Substitutions in a nanobody against a pentapeptide repeat protein

The target is a bacterial pentapeptide repeat-containing protein: MKKINFMLLLFLCLTGQIFGYNPEDLGKLQNSKNCPKCDLSGANFYETDLQEADLSGAILHLANLRRANLSGADLSGAMLFRADLFGADLTNTNLMGAKFCNTILPFGSIAVKDC

The starting nanobody, numbered sequentially rather than by an antibody scheme: QVQLQESGGGLVQAGGSLRLSCAASGRVSSSFTFGWFRQAPGKEREFVAAISLSDGSTNYADSVKGRFTISRDNAKNTVYLQMNSLKPEDTAVYYCAAEDIDFDGGATRYWGQGTQVTVSS

Folding the sequences together gives this model.
């Protein structure tokens, strides 16, 4: 129990090592919008068109999704801890099984469902 | 199935006050969050304020904190934005929005038509 998640504890207390999207995964998303289970941690999607993207199971911890267009996207099972969705468009997204902790929602409230 | 109608916009002198109303019709539940957004000419639409219907919690953009107050009247299905100490930079079309985020499903958002607020110097 004391060692359940050392990386999570570092995530809560420190910076640095918790930023690190996979560049190949970012390229995949940019080329096709088809990026299930991709590592997109800390990536910058400010005002990005992600309409109808497949982001199912994607790792989006600390991602900047401010004002992103996620309408119609599949975020099922996505990991959104400390992601910033402020001003994002989540219309018709699939959120089934997505994980939210300290996640900024589009209208500015903080989701803590999965903390 | 939710319609939003804004009212209360107009012309006001700098330093003045204005109260916007957003009347909701249709099937509104306590899971909704209502918000106000604004868009000045040539700029992107930006968040102003929001209120959760479930617990009444509020959020404000930094640029309006202390000057604007969002409130609700659940009996009338109406959300208000009281705007005090208005500045010319508050000039914009103000949009009411309502959002229902179902964490076991998805999200739905509704927009009003917008109401013009013009603050003269």
């Amino acid at each position: 129990m004391k060692k359940i998640n050392f990386m999570l504890l570092l995530f809560l207390c420190l910076t640095g090592q918790i930023f690190g999207y996979n560049p190949e995964d970012l390229g995949k998303l940019q080329n096709s919008k088809n990026c299930p289970k991709c590592d997109l941690s800390g990536a910058n999607f400010y005002e990005t068109d992600l309409q109808e993207a497949d982001l199912s199971g994607a790792i989006l911890h600390l991602a900047n999704l401010r004002r992103a267009n996620l309408s119609g996207a599949d975020l099922s099972g996505a990991m959104l801890f400390r992601a910033d969705l402020f001003g994002a468009d989540l219309t018709n997204t699939n959120l089934m099984g997505a994980k939210f902790c300290n996640t900024i929602l589009p209208f500015g409230s903080i989701a803590v469902k999965d903390c | 199935q939710v319609q939003l109608q804004e009212s209360g916009g107009g012309l006001v002198q700098a330093g003045g006050s204005l109260r916007l109303s957003c009347a909701a019709s249709g099937r509104v539940s306590s899971s909704f969050t209502f918000g106000w957004f604004r868009q000045a000419p040539g700029k992107e639409r930006e968040f102003v304020a929001a209120i959760s219907l479930s617990d009444g919690s509020t959020n404000y953009a930094d640029s309006v904190k202390g000057r604007f107050t969002i409130s609700r009247d659940n009996a009338k299905n109406t959300v208000y934005l009281q705007m005090n100490s208005l500045k010319p930079e508050d000039t914009a079309v103000y949009y009411c929005a309502a959002e229902d985020i179902d964490f076991d499903g998805g999200a739905t958002r509704y927009w009003g038509q917008g109401t013009q607020v013009t603050v003269s110097s």

All structures and binding changes described here are computed predictions, not measurements.

1. The starting nanobody is the first reference, the design to beat. In its CDR3 loop, F103 rests against target F100, A111 and K113, while A107 touches target L90 and forms a backbone hydrogen bond with N92. Is it true that F103Y with A107V leaves predicted binding unaffected? Yes, essentially, so the reference stays. Both positions keep their partners, which suggests room for an added hydroxyl and a small branched side chain.

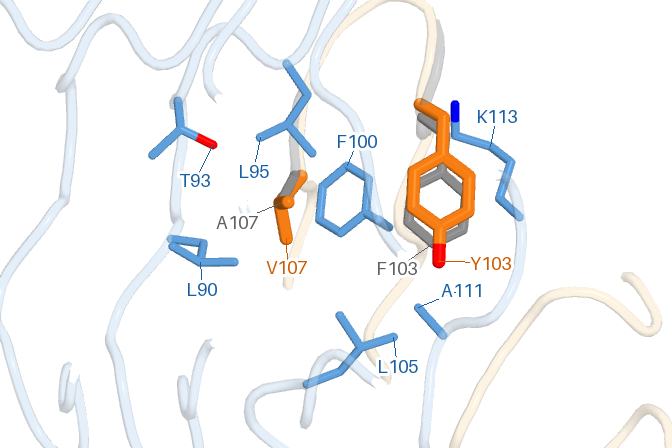
F103Y and A107V near target L90, F100, A111 and K113, with old side chains gray, new ones orange and target residues blue. The close-ups each come from a single predicted structure, whose polar contacts are dashed; the text counts only contacts that most of the models share.

2. Binder F103 lies on target F100, A111 and K113, and binder D104 grazes target M96. Should one worry that F103P with D104R might harm binding? Yes, it is predicted to worsen greatly. No reliable bound arrangement emerges, so there are no contacts to interpret. Proline removes the aromatic ring and restricts the backbone, which may distort CDR3, though the charge reversal could also matter.

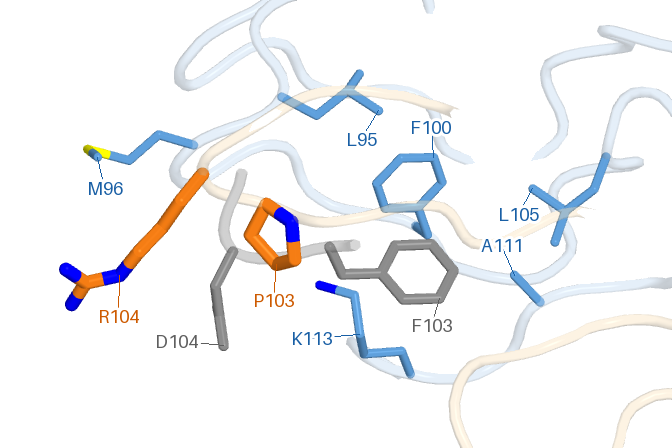
F103P and D104R near target M96, F100, A111 and K113.

3. Binder G105 shares a backbone hydrogen bond with target L95, and binder R109 bonds to the backbone of target A88 while leaning on F107. Could G105Q with R109K cost the binder some of its grip? Yes, the predicted grip loosens sharply, and the nanobody cannot be placed with confidence. Losing glycine's flexibility or arginine's broad hydrogen-bonding tip might be responsible.

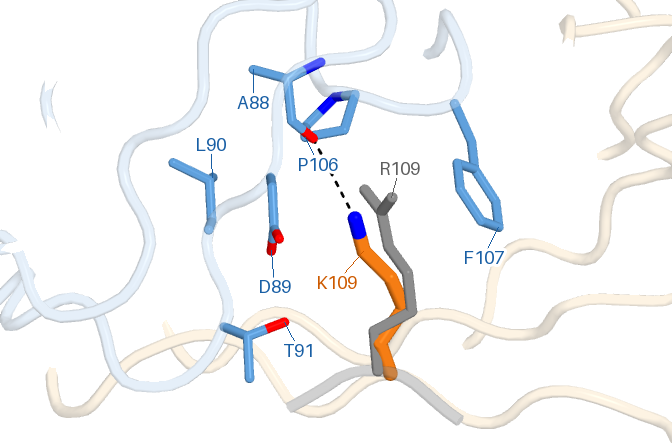
R109K near target A88, P106 and F107.

4. Binder D104 only skims target M96, whereas binder R109 engages target A88 and F107. Is D104I with R109K a gain or a loss for binding? A large predicted loss. The nanobody shifts, I104 has no stable partner, and K109 meets target P106 instead. Among other changes, binder E99 leaves target P106 and binder F103 leaves target A111. Lysine may be a poor stand-in for arginine here, although neither design containing it isolates its effect.

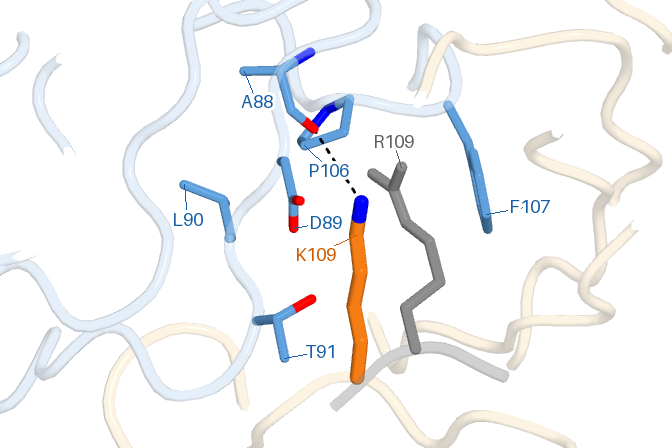
R109K with target A88, L90, P106 and F107.

5. Binder N59, in CDR2, brushes target F107, G108 and S109, and binder F103 contacts target F100, A111 and K113. Tighter or looser binding after N59T with F103E? Looser, in the prediction. T59 remains marginal and E103 holds no lasting contact, although binder I101 gains target P106. A carboxylate probably suits this largely nonpolar patch poorly, even with a lysine nearby.

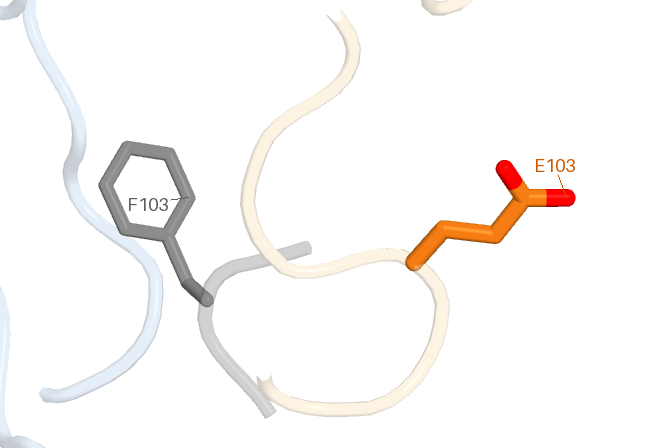
F103E, with the old binder laid onto the new pose and no target residue close enough to draw.

6. Binder N59 lightly touches target F107, G108 and S109, and binder A98 just reaches target F107. Is it true that N59K with A98W leaves binding unaffected? No, computed binding drops. K59 settles against target F86 and G108, and binder A107 adds a backbone hydrogen bond with target T93, while W98 still hardly meets the target. These contacts do not explain the loss; tryptophan may crowd the nanobody itself.

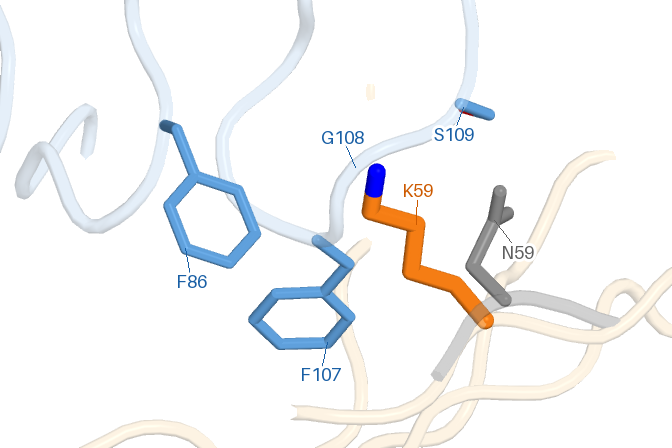
N59K near target F86, F107, G108 and S109.

7. Binder F103 sits against target F100, A111 and K113, and binder G105 bonds to the backbone of target L95. Is there cause to worry about F103N with G105S? Yes, binding is predicted to worsen. N103 touches target L95, F100 and K113 and hydrogen-bonds with G97, A98, K113 and D114, but S105 loses the L95 bond and only grazes target M96. The new polar contacts may not repay the cost of shedding water and giving up the ring and the glycine.

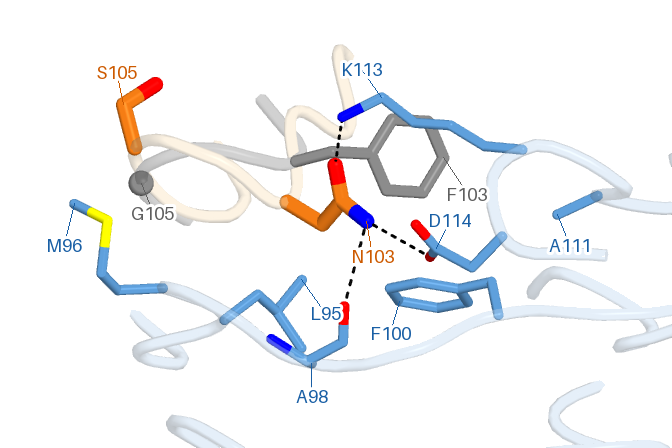
F103N and G105S near target L95, A98, F100, K113 and D114.

8. Binder G35, in CDR1, has a faint contact with target F107, and binder I101 rests on target L105. Could G35R with I101P cost the binder some grip? Yes, the modelled grip loosens greatly, leaving no dependable picture of the complex. Arginine may be too large for the space beside target F107, and proline may bend CDR3 away from L105.

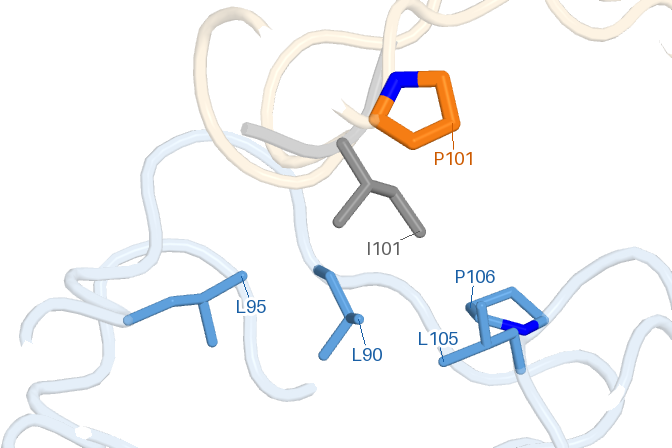
I101P, with the variant laid onto the earlier design's pose, near target L90, L95, L105 and P106.

9. Binder A50, in CDR2, touches target F107, and binder F103 meets target F100, A111 and K113. Does A50S with F103Y count as a gain or a loss? A predicted gain, and this design becomes the reference. S50 keeps the contact with target F107 and adds a hydrogen bond to its backbone, while Y103 retains target F100 and K113. Serine plausibly helps by supplying a hydroxyl with little extra bulk, but the result belongs to the pair.

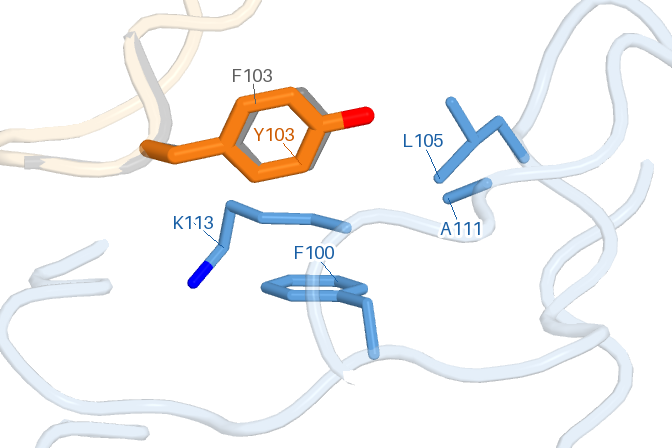
F103Y near target F100, L105, A111 and K113.

10. Binder D102 skims target L95, and binder R109 holds the backbone of target A88 and lies against F107. Tighter or looser after D102Y with R109L? Looser, as computed. The nanobody repositions, with L109 on target L90 and Y102 lacking a regular partner. Binder E99 trades target P106 for L105, F107 and S109, while binder N59 and Y103 lose their packing with target G108 and F100, respectively. Leucine cannot make arginine's side-chain hydrogen bond, which may help fix the orientation.

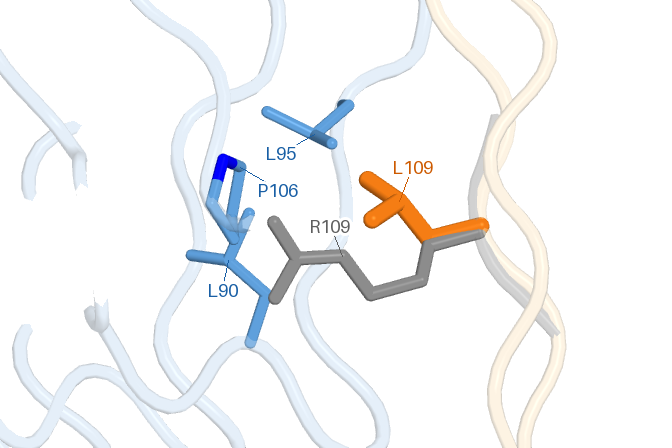
R109L, with the old binder laid onto the new pose, near target L90, L95 and P106.

11. In the reference, binder N59 rests on target G108 and binder D104 brushes target M96. Is it true that N59S with D104S leaves binding unaffected? No, predicted binding falls. S59 only grazes target F107 and G108, and S104 remains at the edge of target M96. The shorter side chain at 59 may give up useful packing, though the lost charge at 104 could contribute.

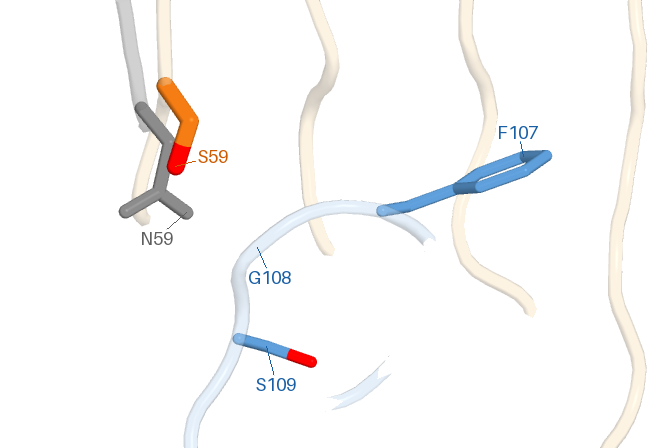
N59S near target F107, G108 and S109.

12. Binder N59 contacts target G108, and binder A107 touches target L90 and pairs with the backbone of N92. Should one worry that N59P with A107V might harm binding? No, it is expected to improve, and this design becomes the reference. P59 stays on target G108. V107 keeps alanine's contacts and also reaches target T91 and L95, although binder G105 loses its bond to target L95. Broader nonpolar packing and a stiffer CDR2 may both help; A107V also appears in the neutral first design, so its company may matter.

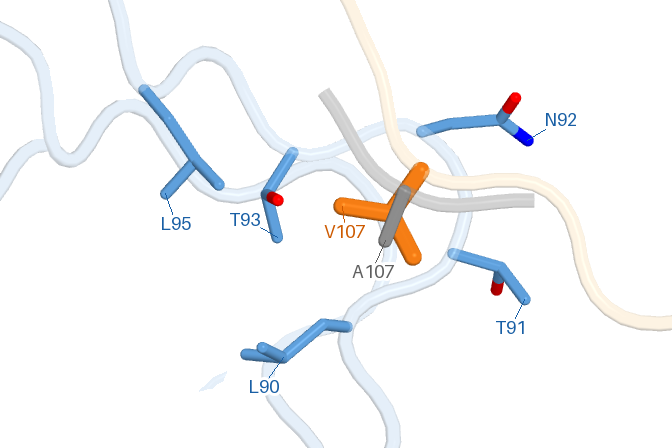
A107V near target L90, T91, N92, T93 and L95.

13. Binder D102 now has no consistent partner, and binder G106 just reaches target T93. Could D102R with G106K cost the binder some grip? No, the predicted grip tightens, and both substitutions enter the reference. R102 grazes target L95, while K106 lies along target N92 and T93. Binder V107 gains a backbone hydrogen bond with target T93 and loses its packing against T91. Lysine's long stem may help seat the loop against this stretch of the target.

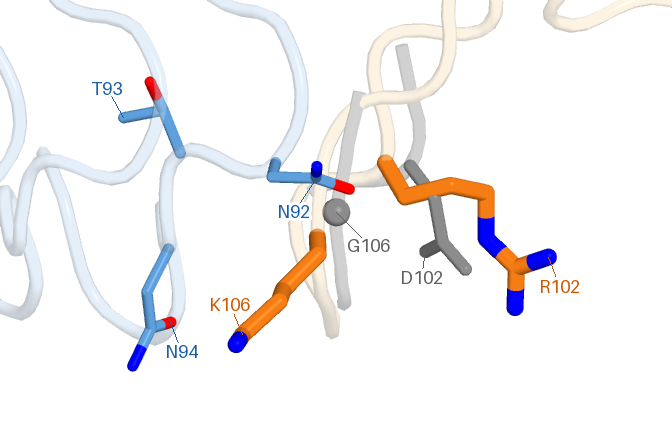
G106K and D102R with target N92, T93 and N94.

14. Binder S54, in CDR2, makes no lasting contact, and binder G105 now only skims target T93 through M96. Is S54R with G105K a gain or a loss? A computed gain, making this the new reference. R54 only brushes target I110 and K105 has no stable partner, so direct contacts do not explain the result. Added positive charge or an altered loop shape might play a part.

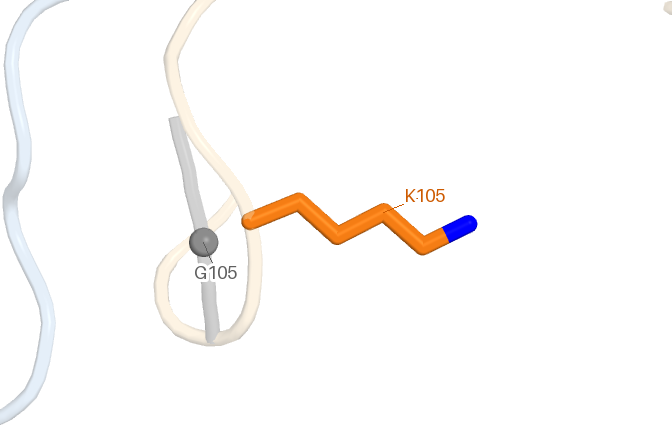
G105K, with no target residue close enough to draw.

15. Binder T33, in CDR1, leans on target F107. Binder V107 touches target L90 and L95 and bonds to the backbones of N92 and T93. Tighter or looser after T33Q with V107M? Much looser, by prediction. Both positions keep their partners and Q33 adds a hydrogen bond to target S109, but binder R109 comes off target F107. The longer side chains may disturb a close fit, though the contacts hardly account for so large a drop.

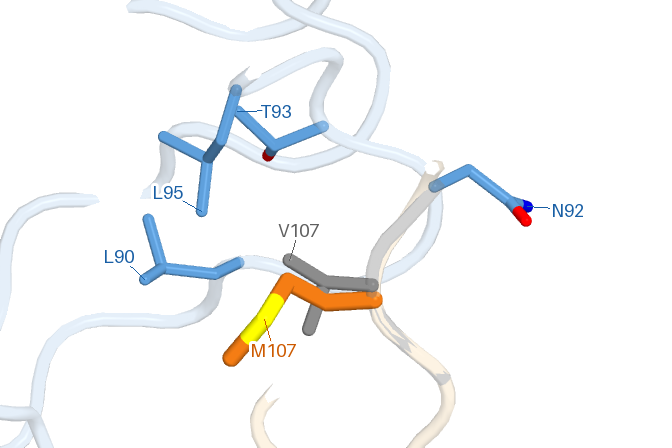
V107M near target L90, N92, T93 and L95.

16. Binder S50 and R109 both touch target F107, and they bond to the backbones of target F107 and A88, respectively. Is it true that S50Y with R109V leaves binding unaffected? No, predicted binding drops steeply, and the nanobody's placement becomes uncertain. Tyrosine may overfill a space that accepts alanine or serine, while valine lacks arginine's reach and polar tip.

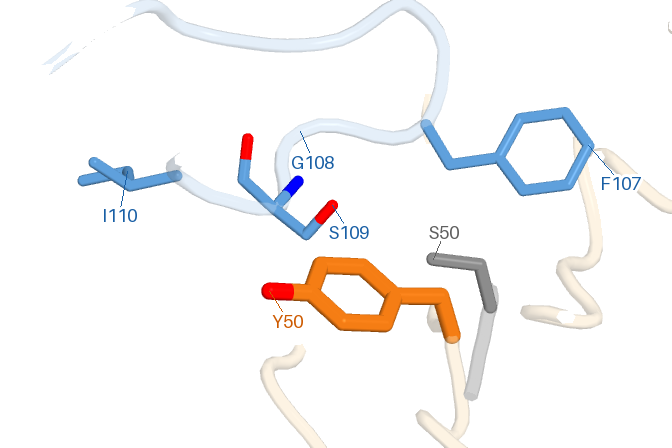
S50Y near target F107, G108, S109 and I110.

17. Binder R54 grazes target I110, and binder V107 rests on target L90 and L95 while bonding to N92 and T93. Is there cause to worry about R54S with V107A, which restore the starting residues? Yes, binding is predicted to worsen. S54 has no regular contact, and A107 keeps target L90 and the backbone bonds but loses L95. Binder I101 gains target P106. Valine's extra reach seems useful, although removing the arginine may also count.

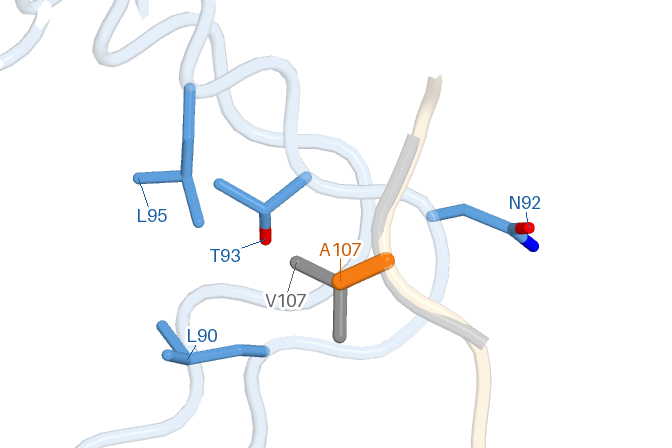
V107A near target L90, N92, T93 and L95.

18. Binder I101 sits on target L105, and binder Y103 now contacts target L95, F100 and K113. Could I101V with Y103M cost the binder some grip? Yes, the modelled grip loosens. V101 only brushes target L95 and L105, while M103 keeps tyrosine's partners. Valine may be too short, and flexible methionine may fill the patch less well than a flat ring.

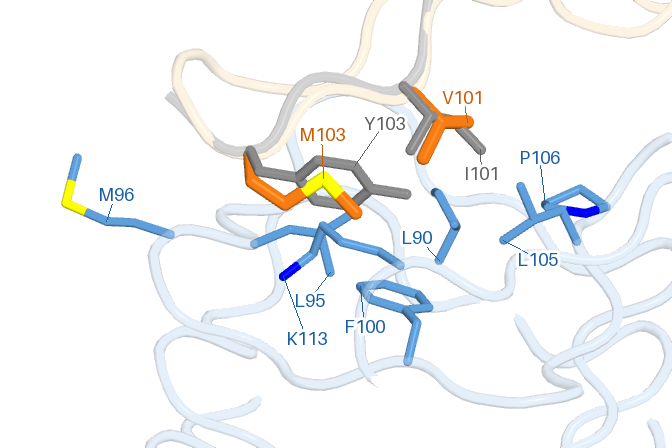
Y103M and I101V near target L95, F100, L105 and K113.

The best overall is design 14, which carries A50S, S54R, N59P, D102R, F103Y, G105K, G106K and A107V and is predicted to bind far better than the starting nanobody.

Its sequence: QVQLQESGGGLVQAGGSLRLSCAASGRVSSSFTFGWFRQAPGKEREFVASISLRDGSTPYADSVKGRFTISRDNAKNTVYLQMNSLKPEDTAVYYCAAEDIRYDKKVTRYWGQGTQVTVSS

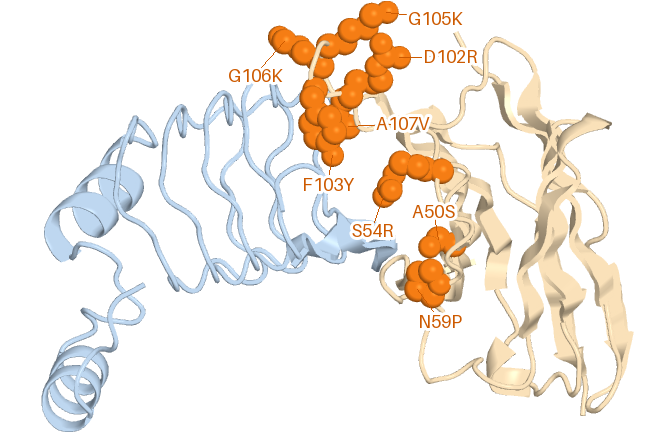
The whole final complex, with the target pale blue, the binder pale orange and side chains that differ from the start as orange spheres.

The predictions favor a binder that surrounds target F107, here with T33, F37, F47, S50, A97, E99 and R109. Within that group they favor a small side chain at 50, such as serine bonding to the target backbone, and arginine at 109 reaching the backbone of target A88. Nearby, proline at binder position 59 fits against target G108.

Along CDR3, they favor isoleucine at 101 against target L105, an aromatic ring at 103 against target F100 and K113, and lysine at 106 along target N92 and T93. Valine at 107 covers target L90 and L95 while its backbone pairs with N92 and T93. Positive residues at binder positions 54, 102 and 105 accompany predicted gains despite little direct contact.

The predictions disfavor replacing binder R109, losing the ring at 103, shortening I101, putting proline at 101 or 103, and placing long or bulky side chains at 33, 35, 50, 98 or 107. Because every design changes two residues together, each of these preferences is an inference. Extra hydrogen bonds alone do not ensure a predicted gain, especially where nonpolar packing is given up.